# Reshaping an antibody interface with CutA

The target was divalent-cation tolerance protein CutA: MNLVVLCTVPDEDSAQSIAHALVAEGLAACVNVLPRLTSVYRWEGEVTSGEELLLIIKTRQERYAALEARIKELHPYTVPEIIALPIQHGSKDYLDWLIQSTQ

The starting binder was an antibody Fv: VH: EVQLLQSGAELVRPGALVKLSCKASGFNSTDFIIHWVKQRPEQGLEWFGWILLFADYAIYDPKFQGKASITADTSSNTAYLQLSSLTSEDTAVYYCAGSLASNKYLAYWGQGTSVTVSS VL: DVLMTQTPLSLPVSLGDQASISCRSSQSLPKYQGVYMFEWYLQKPGQSPKLLIYKVSNRFSGVPDRFSGSGSGTDFTLKISRVEAEDLGVYYCFQVNLFTRTFGGGTKLEIK

Modelled complex:
Amino acid sequence: MNLVVLCTVPDEDSAQSIAHALVAEGLAACVNVLPRLTSVYRWEGEVTSGEELLLIIKTRQERYAALEARIKELHPYTVPEIIALPIQHGSKDYLDWLIQSTQ
Amino acid sequence: EVQLLQSGAELVRPGALVKLSCKASGFNSTDFIIHWVKQRPEQGLEWFGWILLFADYAIYDPKFQGKASITADTSSNTAYLQLSSLTSEDTAVYYCAGSLASNKYLAYWGQGTSVTVSS
Amino acid sequence: DVLMTQTPLSLPVSLGDQASISCRSSQSLPKYQGVYMFEWYLQKPGQSPKLLIYKVSNRFSGVPDRFSGSGSGTDFTLKISRVEAEDLGVYYCFQVNLFTRTFGGGTKLEIK
């Protein structure tokens, strides 16, 4: 099973540190860094907002546990957003590359 | 424990190019970041960029893009700052400072490198 | 971008005095999970800067408890309850945002 993992980060140095570590260590095939999003959420009873960056991480199921643990080591938040979605369909060449890159 | 050792003072002519170094030791984290900070004579501190050391990946304050080039040699844990098209405005002490991406504060500082641009 | 304005520019004191240094940002600083990424540094004469306070109010290792930080939004304060000779130098506030970092202009703490 191939996965897309979504992870938000508060700034560019967190984004680049996590992205480069995951790819260099073979925990992810690719990480896209989206430079800016607005997060809207309820915090301590109030609706608040903030700016963050989004990591779109491509990996396979067999790497997920190690990937999550590694993000938690590098992430500045106590409770980081890390959620995974299955890749239902993808181009064969890309998915083959994804698997080869996460051995 | 963590130490940042910077290269020696530079005396250079206007229009020249200079390359400064900052060697990091005593750390074992892949999220170690070297920041570069400028201080003109009797002036304040000015941050202008960082590099993720193990990945040779740098980000710049837009005002310094084109003036400064920040690189790393990952095998020697050394960051480099190259300054081009030097003018008297570039006469300053240049500090390197270290942080982890996870906690962000500048816990480690080099001794500074003095660059003097004179005709 | 974000400008950090420190006041006063110079703060003459007698040893044992209380001291208060203000830093104001040109924009409300971002707050992530209840935390501002805001710091104070001290540069003593002839030395490199040293970290004093991180995340507004946390003292860095080895920093005496006479130093305290506070603030939110655009207004931040560093207080020294009893100034000692080793506290003399230039104090800088520092902010971290998504892409950049900015020092304040500095406040010189000196003997009257």

At the site, a CutA helix presented Glu12, Asp13, Gln16, Ser17 and His20, near Asp11 and a second helix bearing Arg70 and Leu74. The heavy chain covered these helices, while the light chain reached Glu12, Asp13 and the loops and strands around Pro10, Trp43, Glu51 and Tyr77.

Every binding verdict came from a predicted interface score, and the structures too were computed, not measured. Numbering is sequential along each chain, and residues not labelled heavy or light are CutA's. Each mutant was built on the running best and compared with it.

## The heavy chain and the two helices

Heavy D31L/F54I was predicted to impair binding. Heavy Leu31 kept the contact with Leu74 and added Ala21, but heavy Ile54 only grazed His20, where phenylalanine had covered both His20 and Ala21. Hydrogen bonds to Arg70 and Gln16 also disappeared, and new ones elsewhere apparently did not compensate.

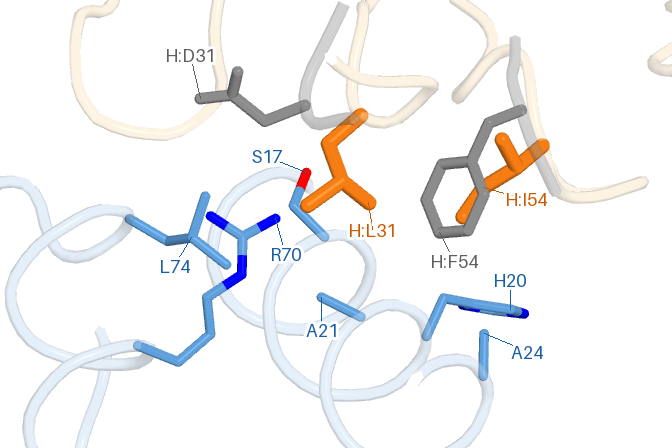
Heavy D31L/F54I near His20, Ala21 and Leu74, with old side chains gray, new ones orange and target residues blue. In every panel, a dashed line is a polar contact in that particular model; some don't hold up in repeat predictions, and the text doesn't count them.

Predicted binding was weaker with heavy F54M/Y57W. Heavy Met54 found no lasting contact, and heavy Trp57 lay against Gln16 without the tyrosine's hydrogen bond or its His20 contact. Removing two rings from His20 at once may explain the loss.

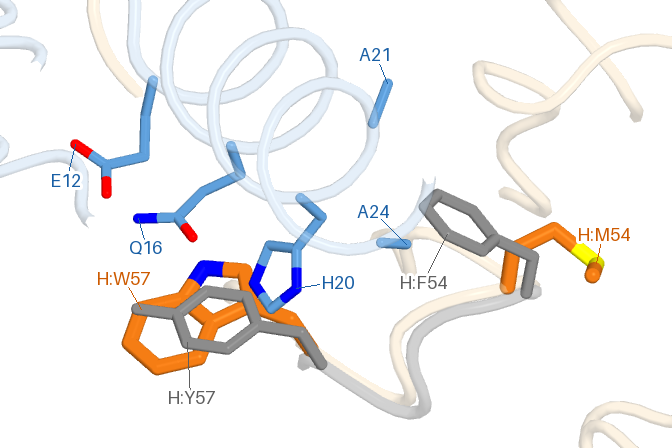
Heavy F54M/Y57W beside Gln16, His20 and Ala21.

Heavy L52P/Y57G was far inferior by the score. No reliable complex could be modelled. Heavy Leu52 had rested across Gln16, Ser17 and His20, with heavy Tyr57 alongside. Proline restricts the backbone and glycine has no side chain, so both loop shape and packing may have suffered.

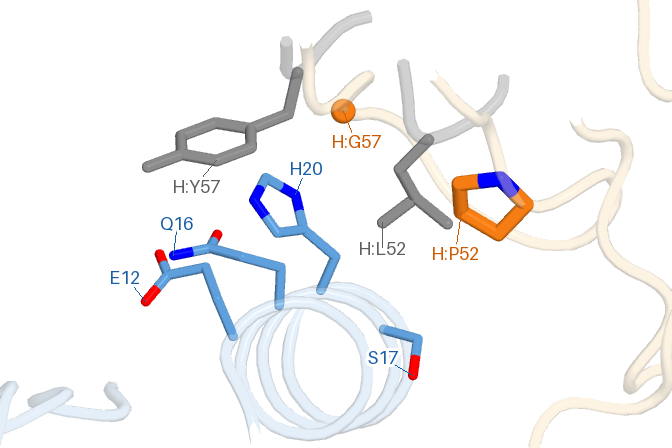
Heavy L52P/Y57G with Gln16, Ser17 and His20.

Heavy D31E/S102P was predicted to be neutral. The longer heavy Glu31 reached Arg70 to form a salt bridge, and both new residues still touched Leu74. However, heavy Phe54 left His20 and Ala21, perhaps offsetting the new charge pair.

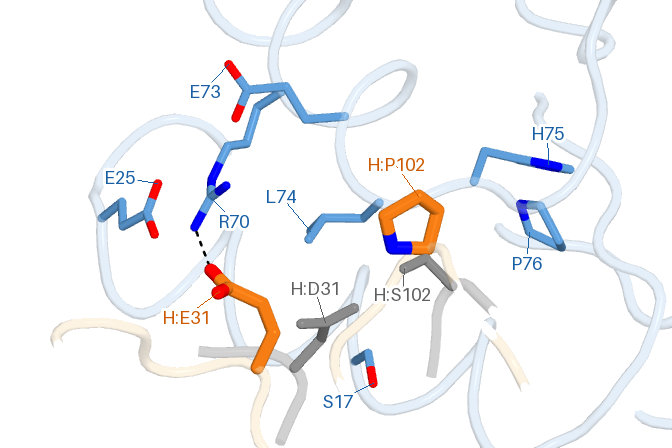
Heavy D31E/S102P near Arg70 and Leu74.

Heavy Y57R/S102N was expected to hurt considerably. Heavy Arg57 retained the hydrogen bond to Gln16 but not the His20 contact, and heavy Phe54 lost Ala21. Heavy Asn102 added hydrogen bonds to the backbone of Glu73 and Leu74. The contacts did not explain so large a drop, a reminder that extra hydrogen bonds need not improve a prediction.

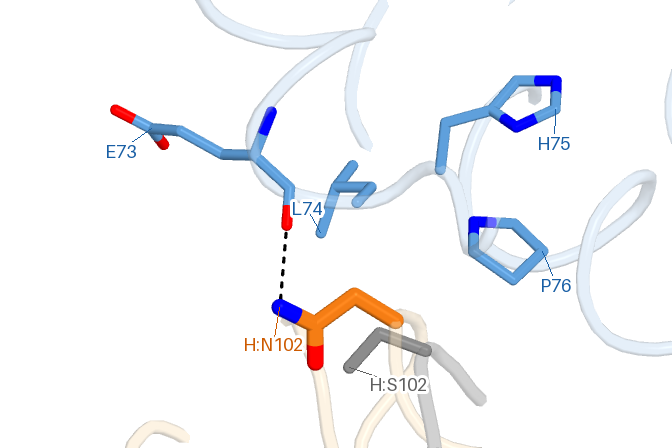
Heavy S102N beside Glu73 and Leu74.

## The light chain along the loops and strands

Heavy T30I with light L98H left predicted binding about unchanged. Heavy Ile30 traded a hydrogen bond to Arg70 for packing against Ala21. Light His98 gave up the leucine's contacts with Glu52 and Leu53 but hydrogen-bonded to the backbone of Pro10 and Glu51, keeping the main-chain bond to Glu12. These exchanges may have balanced out.

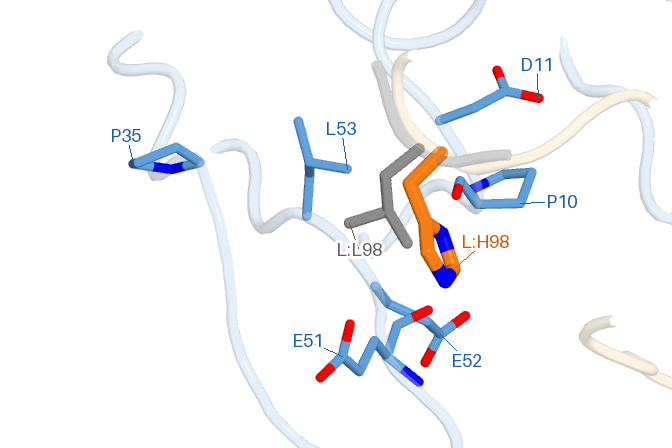
Light L98H among Pro10, Glu51, Glu52 and Leu53.

Heavy Y57F/L100I with light F99Y was roughly level by the score. Heavy Phe57 kept its packing but lacked the hydroxyl to bond with Gln16, and heavy position 100 made no lasting contact either way. Light Tyr99 exchanged the phenylalanine's Glu12 and Pro35 contacts for Leu53 and a hydrogen bond to the Arg36 backbone.

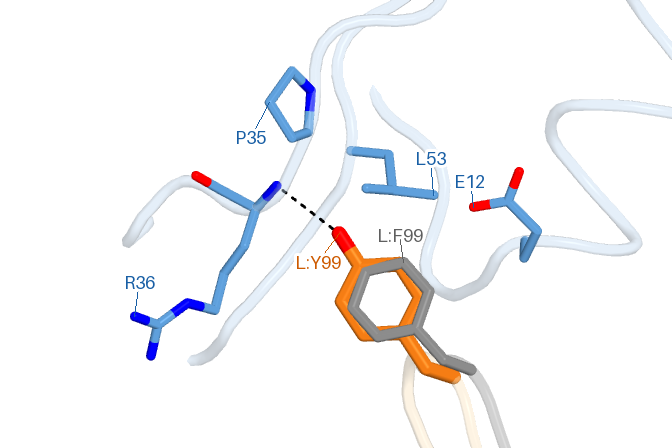
Light F99Y with Glu12, Pro35, Arg36 and Leu53.

Predicted binding fell sharply with heavy A101H and light Y32L/L98F. The complex could not be placed with confidence. Heavy Ala101 had touched Asp13, light Leu98 had lain along Glu51 to Leu53, and light Tyr32 had contacted Pro10, Glu51, Glu52 and Tyr77. Crowding by larger residues and loss of the tyrosine's broad contact were both plausible causes.

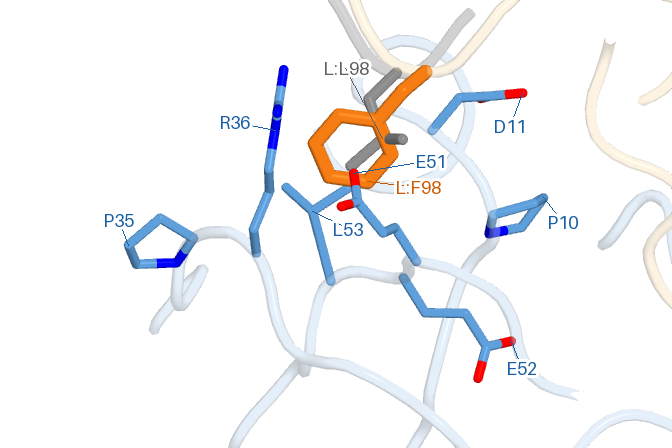
Light L98F near Pro10, Glu51, Glu52 and Leu53.

Light M37F/F99Y was predicted to improve binding and became the running best. Light Met37 had made no stable contact, whereas light Phe37 met Pro10 and Pro76, whose rings suit an aromatic face. Light Tyr99 again bonded to the Arg36 backbone, and light Arg101 added a salt bridge to Asp11. The earlier level result with light F99Y hinted that light M37F mattered, although neither substitution was tested alone.

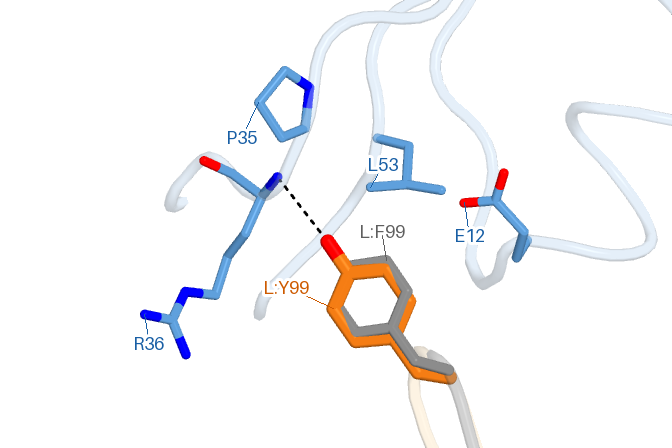
Light F99Y beside Pro35, Arg36 and Leu53.

## The helix face and the acidic patch

Heavy D31E/L52K/S102A was predicted to be strongly deleterious. Heavy Lys52 hydrogen-bonded to Ser17 but abandoned the leucine's packing along the helix, a likely cost. Heavy Glu31 paired with Arg70 while approaching the like-charged Glu25, and heavy Ala102 kept the Leu74 contact. Heavy Thr30 also lost its bond to Arg70.

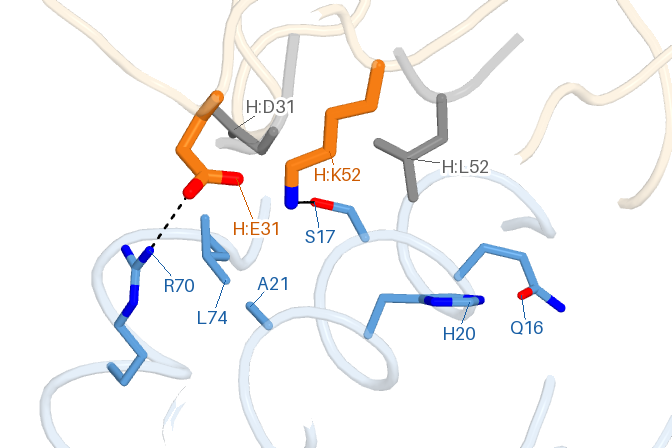
Heavy D31E/L52K with Gln16, Ser17, His20 and Arg70.

With heavy K104I and light N97Q, predicted binding was much weaker. Heavy Lys104 had formed salt bridges with Asp11 and Asp13 and a hydrogen bond with Ser14; isoleucine retained only the Pro76 contact. Light position 97 merely brushed Asp11 before and after, so leaving two carboxylates without their lysine was the likelier cause.

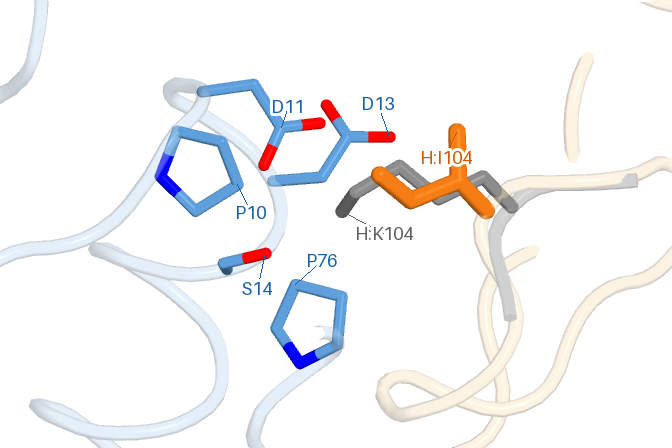
Heavy K104I among Asp11, Asp13, Ser14 and Pro76.

Heavy L52H/K104F with light L98D was also far inferior by the score. Modelling gave no dependable arrangement. The mutant replaced the helix-packing leucine, removed the lysine serving Asp11 and Asp13, and put an acid where light Leu98 had touched Glu51 and Glu52. Any of these could have contributed.

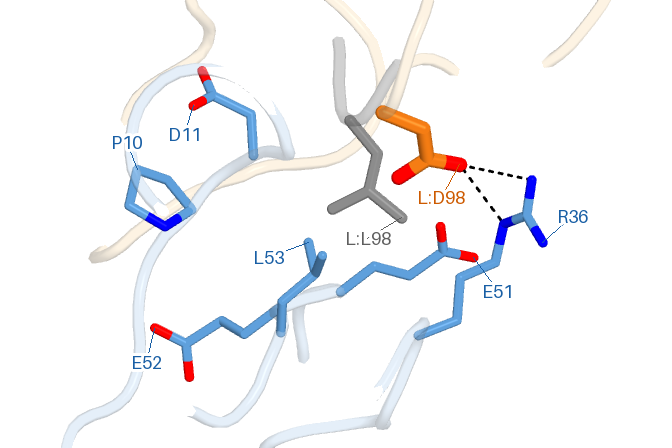
Light L98D near Asp11, Glu51 and Glu52.

Heavy T30N/W50K with light Y99Q was predicted to impair binding severely. Heavy Asn30 preserved the Arg70 bond. Heavy Lys50 gained a salt bridge to Asp13 but lost the tryptophan's Glu12 and Gln16 contacts, while light Gln99 lost Arg36 and Leu53. One added charge pair apparently could not make up for these combined losses.

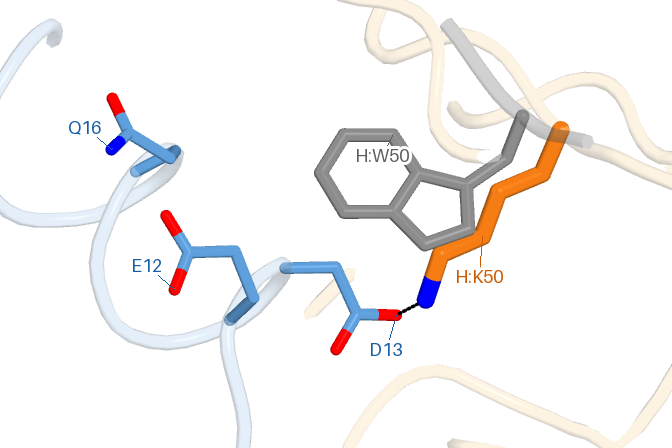
Heavy W50K beside Glu12, Asp13 and Gln16.

Heavy W50Y/S99Q with light R101K was superior by the score and became the running best. Heavy Tyr50 packed only against Asp13, heavy Gln99 just reached that residue, and light Lys101 kept both of the arginine's salt bridges. The benefit may have been indirect: heavy Asp31 paired with Arg70, heavy Phe54 regained Ala21, and light Phe37 added Tyr77.

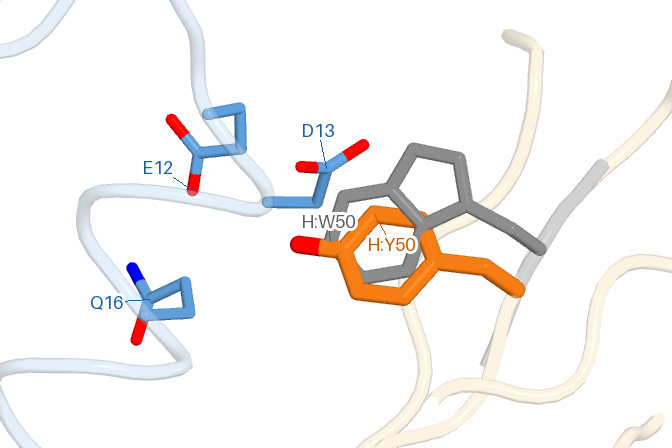
Heavy W50Y with Glu12, Asp13 and Gln16.

Heavy K104R with light Q33V/L98K was expected to hurt greatly. No trustworthy binding geometry emerged. Arginine kept the charge of heavy Lys104 but changed its shape. Light Val33 could not reproduce the glutamine's side-chain bond to the Val79 backbone, and light Lys98 replaced a leucine that had touched Arg36 and Glu51 to Leu53. Offering positive charge to an acidic surface was evidently not enough in this combination.

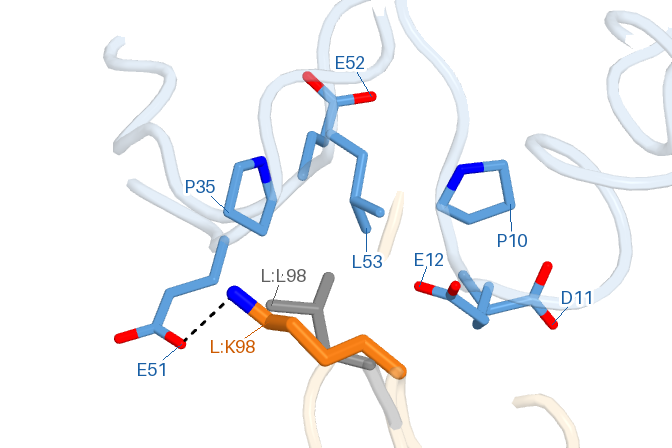
Light L98K among Glu12, Glu51, Glu52 and Leu53.

## Contacts around Gln16 and Trp43

Heavy Y50T/Y57E was predicted to be neutral. Heavy Thr50 still touched Asp13 and added a hydrogen bond to it, while heavy Lys104 lost its salt bridge there. Heavy Glu57 kept His20 but left Gln16, which heavy Ile59 took up. Neither position therefore seemed to require an aromatic ring.

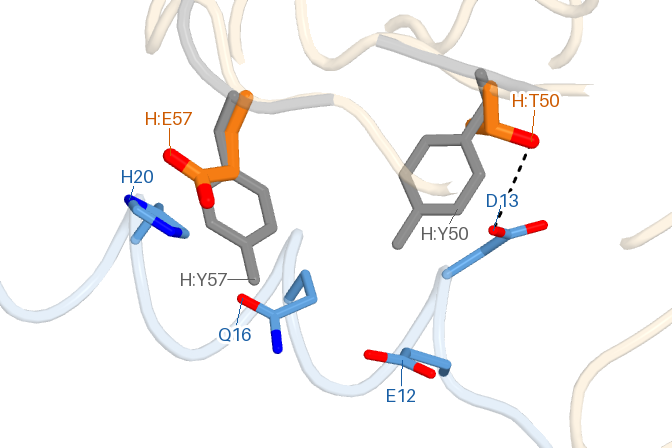
Heavy Y50T/Y57E near Asp13, Gln16 and His20.

Predicted binding was stronger with heavy I59K and light G34D, and this mutant became the running best. Heavy Lys59, like the isoleucine, only skimmed Glu12, though its charge might suit that acidic area. Light Asp34 packed against Trp43, which glycine had hardly reached, despite sitting near the like-charged Glu44. Heavy Tyr50 also gained Glu12, and heavy Tyr57 recovered its Gln16 hydrogen bond. The two substitutions' contributions could not be separated.

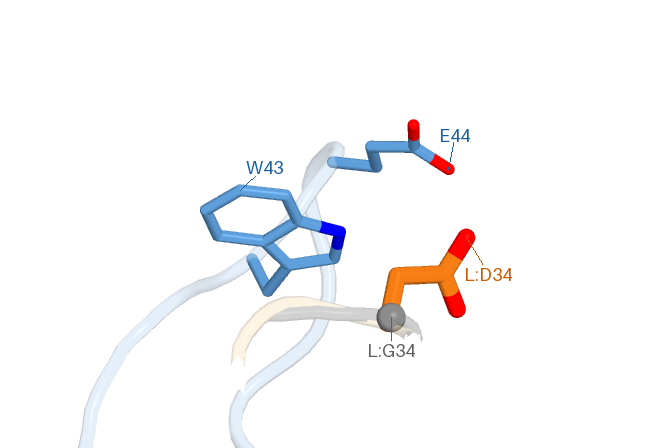
Light G34D beside Trp43 and Glu44.

Heavy L52F with light Y99L was predicted to be highly deleterious. It yielded no convincing model of the complex. Phenylalanine may have fitted poorly in the leucine's place on Gln16, Ser17 and His20, while light Leu99 lacked the hydroxyl to bond with the Arg36 backbone. Staying hydrophobic did not preserve the predicted interface.

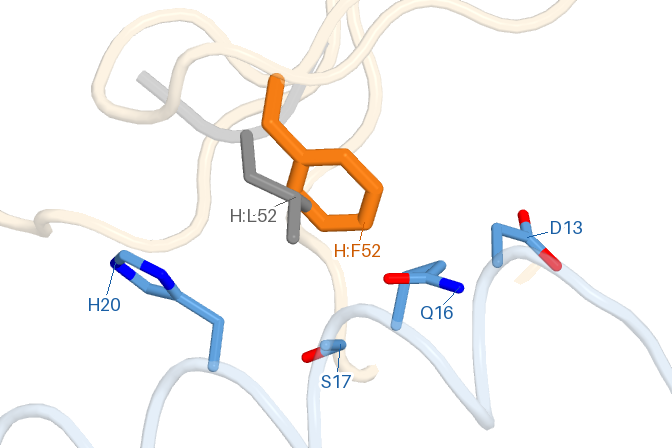
Heavy L52F with Gln16, Ser17 and His20.

## The assembled interface

The overall best carried heavy W50Y/I59K/S99Q and light G34D/M37F/F99Y/R101K. It was far superior to the start by the score, with a confidently predicted interface.

Its sequence was: VH: EVQLLQSGAELVRPGALVKLSCKASGFNSTDFIIHWVKQRPEQGLEWFGYILLFADYAKYDPKFQGKASITADTSSNTAYLQLSSLTSEDTAVYYCAGQLASNKYLAYWGQGTSVTVSS VL: DVLMTQTPLSLPVSLGDQASISCRSSQSLPKYQDVYFFEWYLQKPGQSPKLLIYKVSNRFSGVPDRFSGSGSGTDFTLKISRVEAEDLGVYYCFQVNLYTKTFGGGTKLEIK

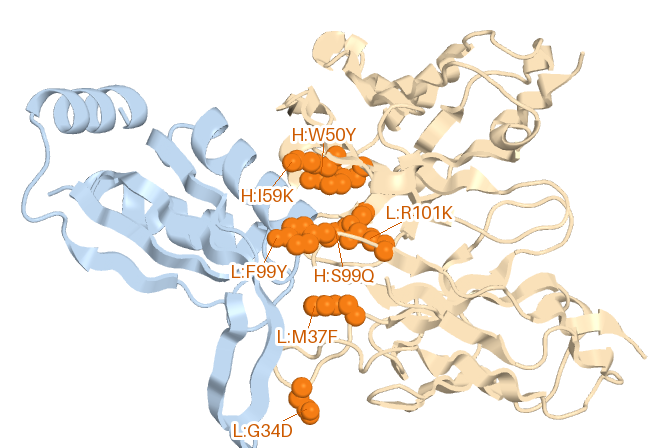
The final complex, with CutA pale blue, the binder pale orange and side chains that differ from the start as orange spheres.

Because substitutions came in groups, the preferences drawn from them are inferences. At the acidic patch, the predictions favored heavy Lys104 and a basic residue at light 101, both pairing with Asp11 and Asp13. Along the helix they favored heavy Leu52 on Gln16, Ser17 and His20, with heavy Phe54 beside it on His20 and Ala21. Heavy Thr30 and Asp31 supplied polar partners for Arg70, while heavy positions 50 and 57 accepted some non-aromatic residues but not others.

In the light chain, the predictions favored aromatic side chains: light Tyr32 and Phe37 around Pro10 and Tyr77, and light Tyr99 on Leu53, bonding to the Arg36 backbone. Light position 98 suited leucine or histidine, each keeping the main-chain bond to Glu12, and light Gln33 and Asp34 covered Trp43.

The predictions argued against replacing heavy Leu52 or Lys104, even with similar residues, against a charged residue or phenylalanine at light 98, and against removing the ring at heavy 54 or light 99. Above all, they favored keeping the existing salt bridges and close packing over sacrificing them for one new polar contact.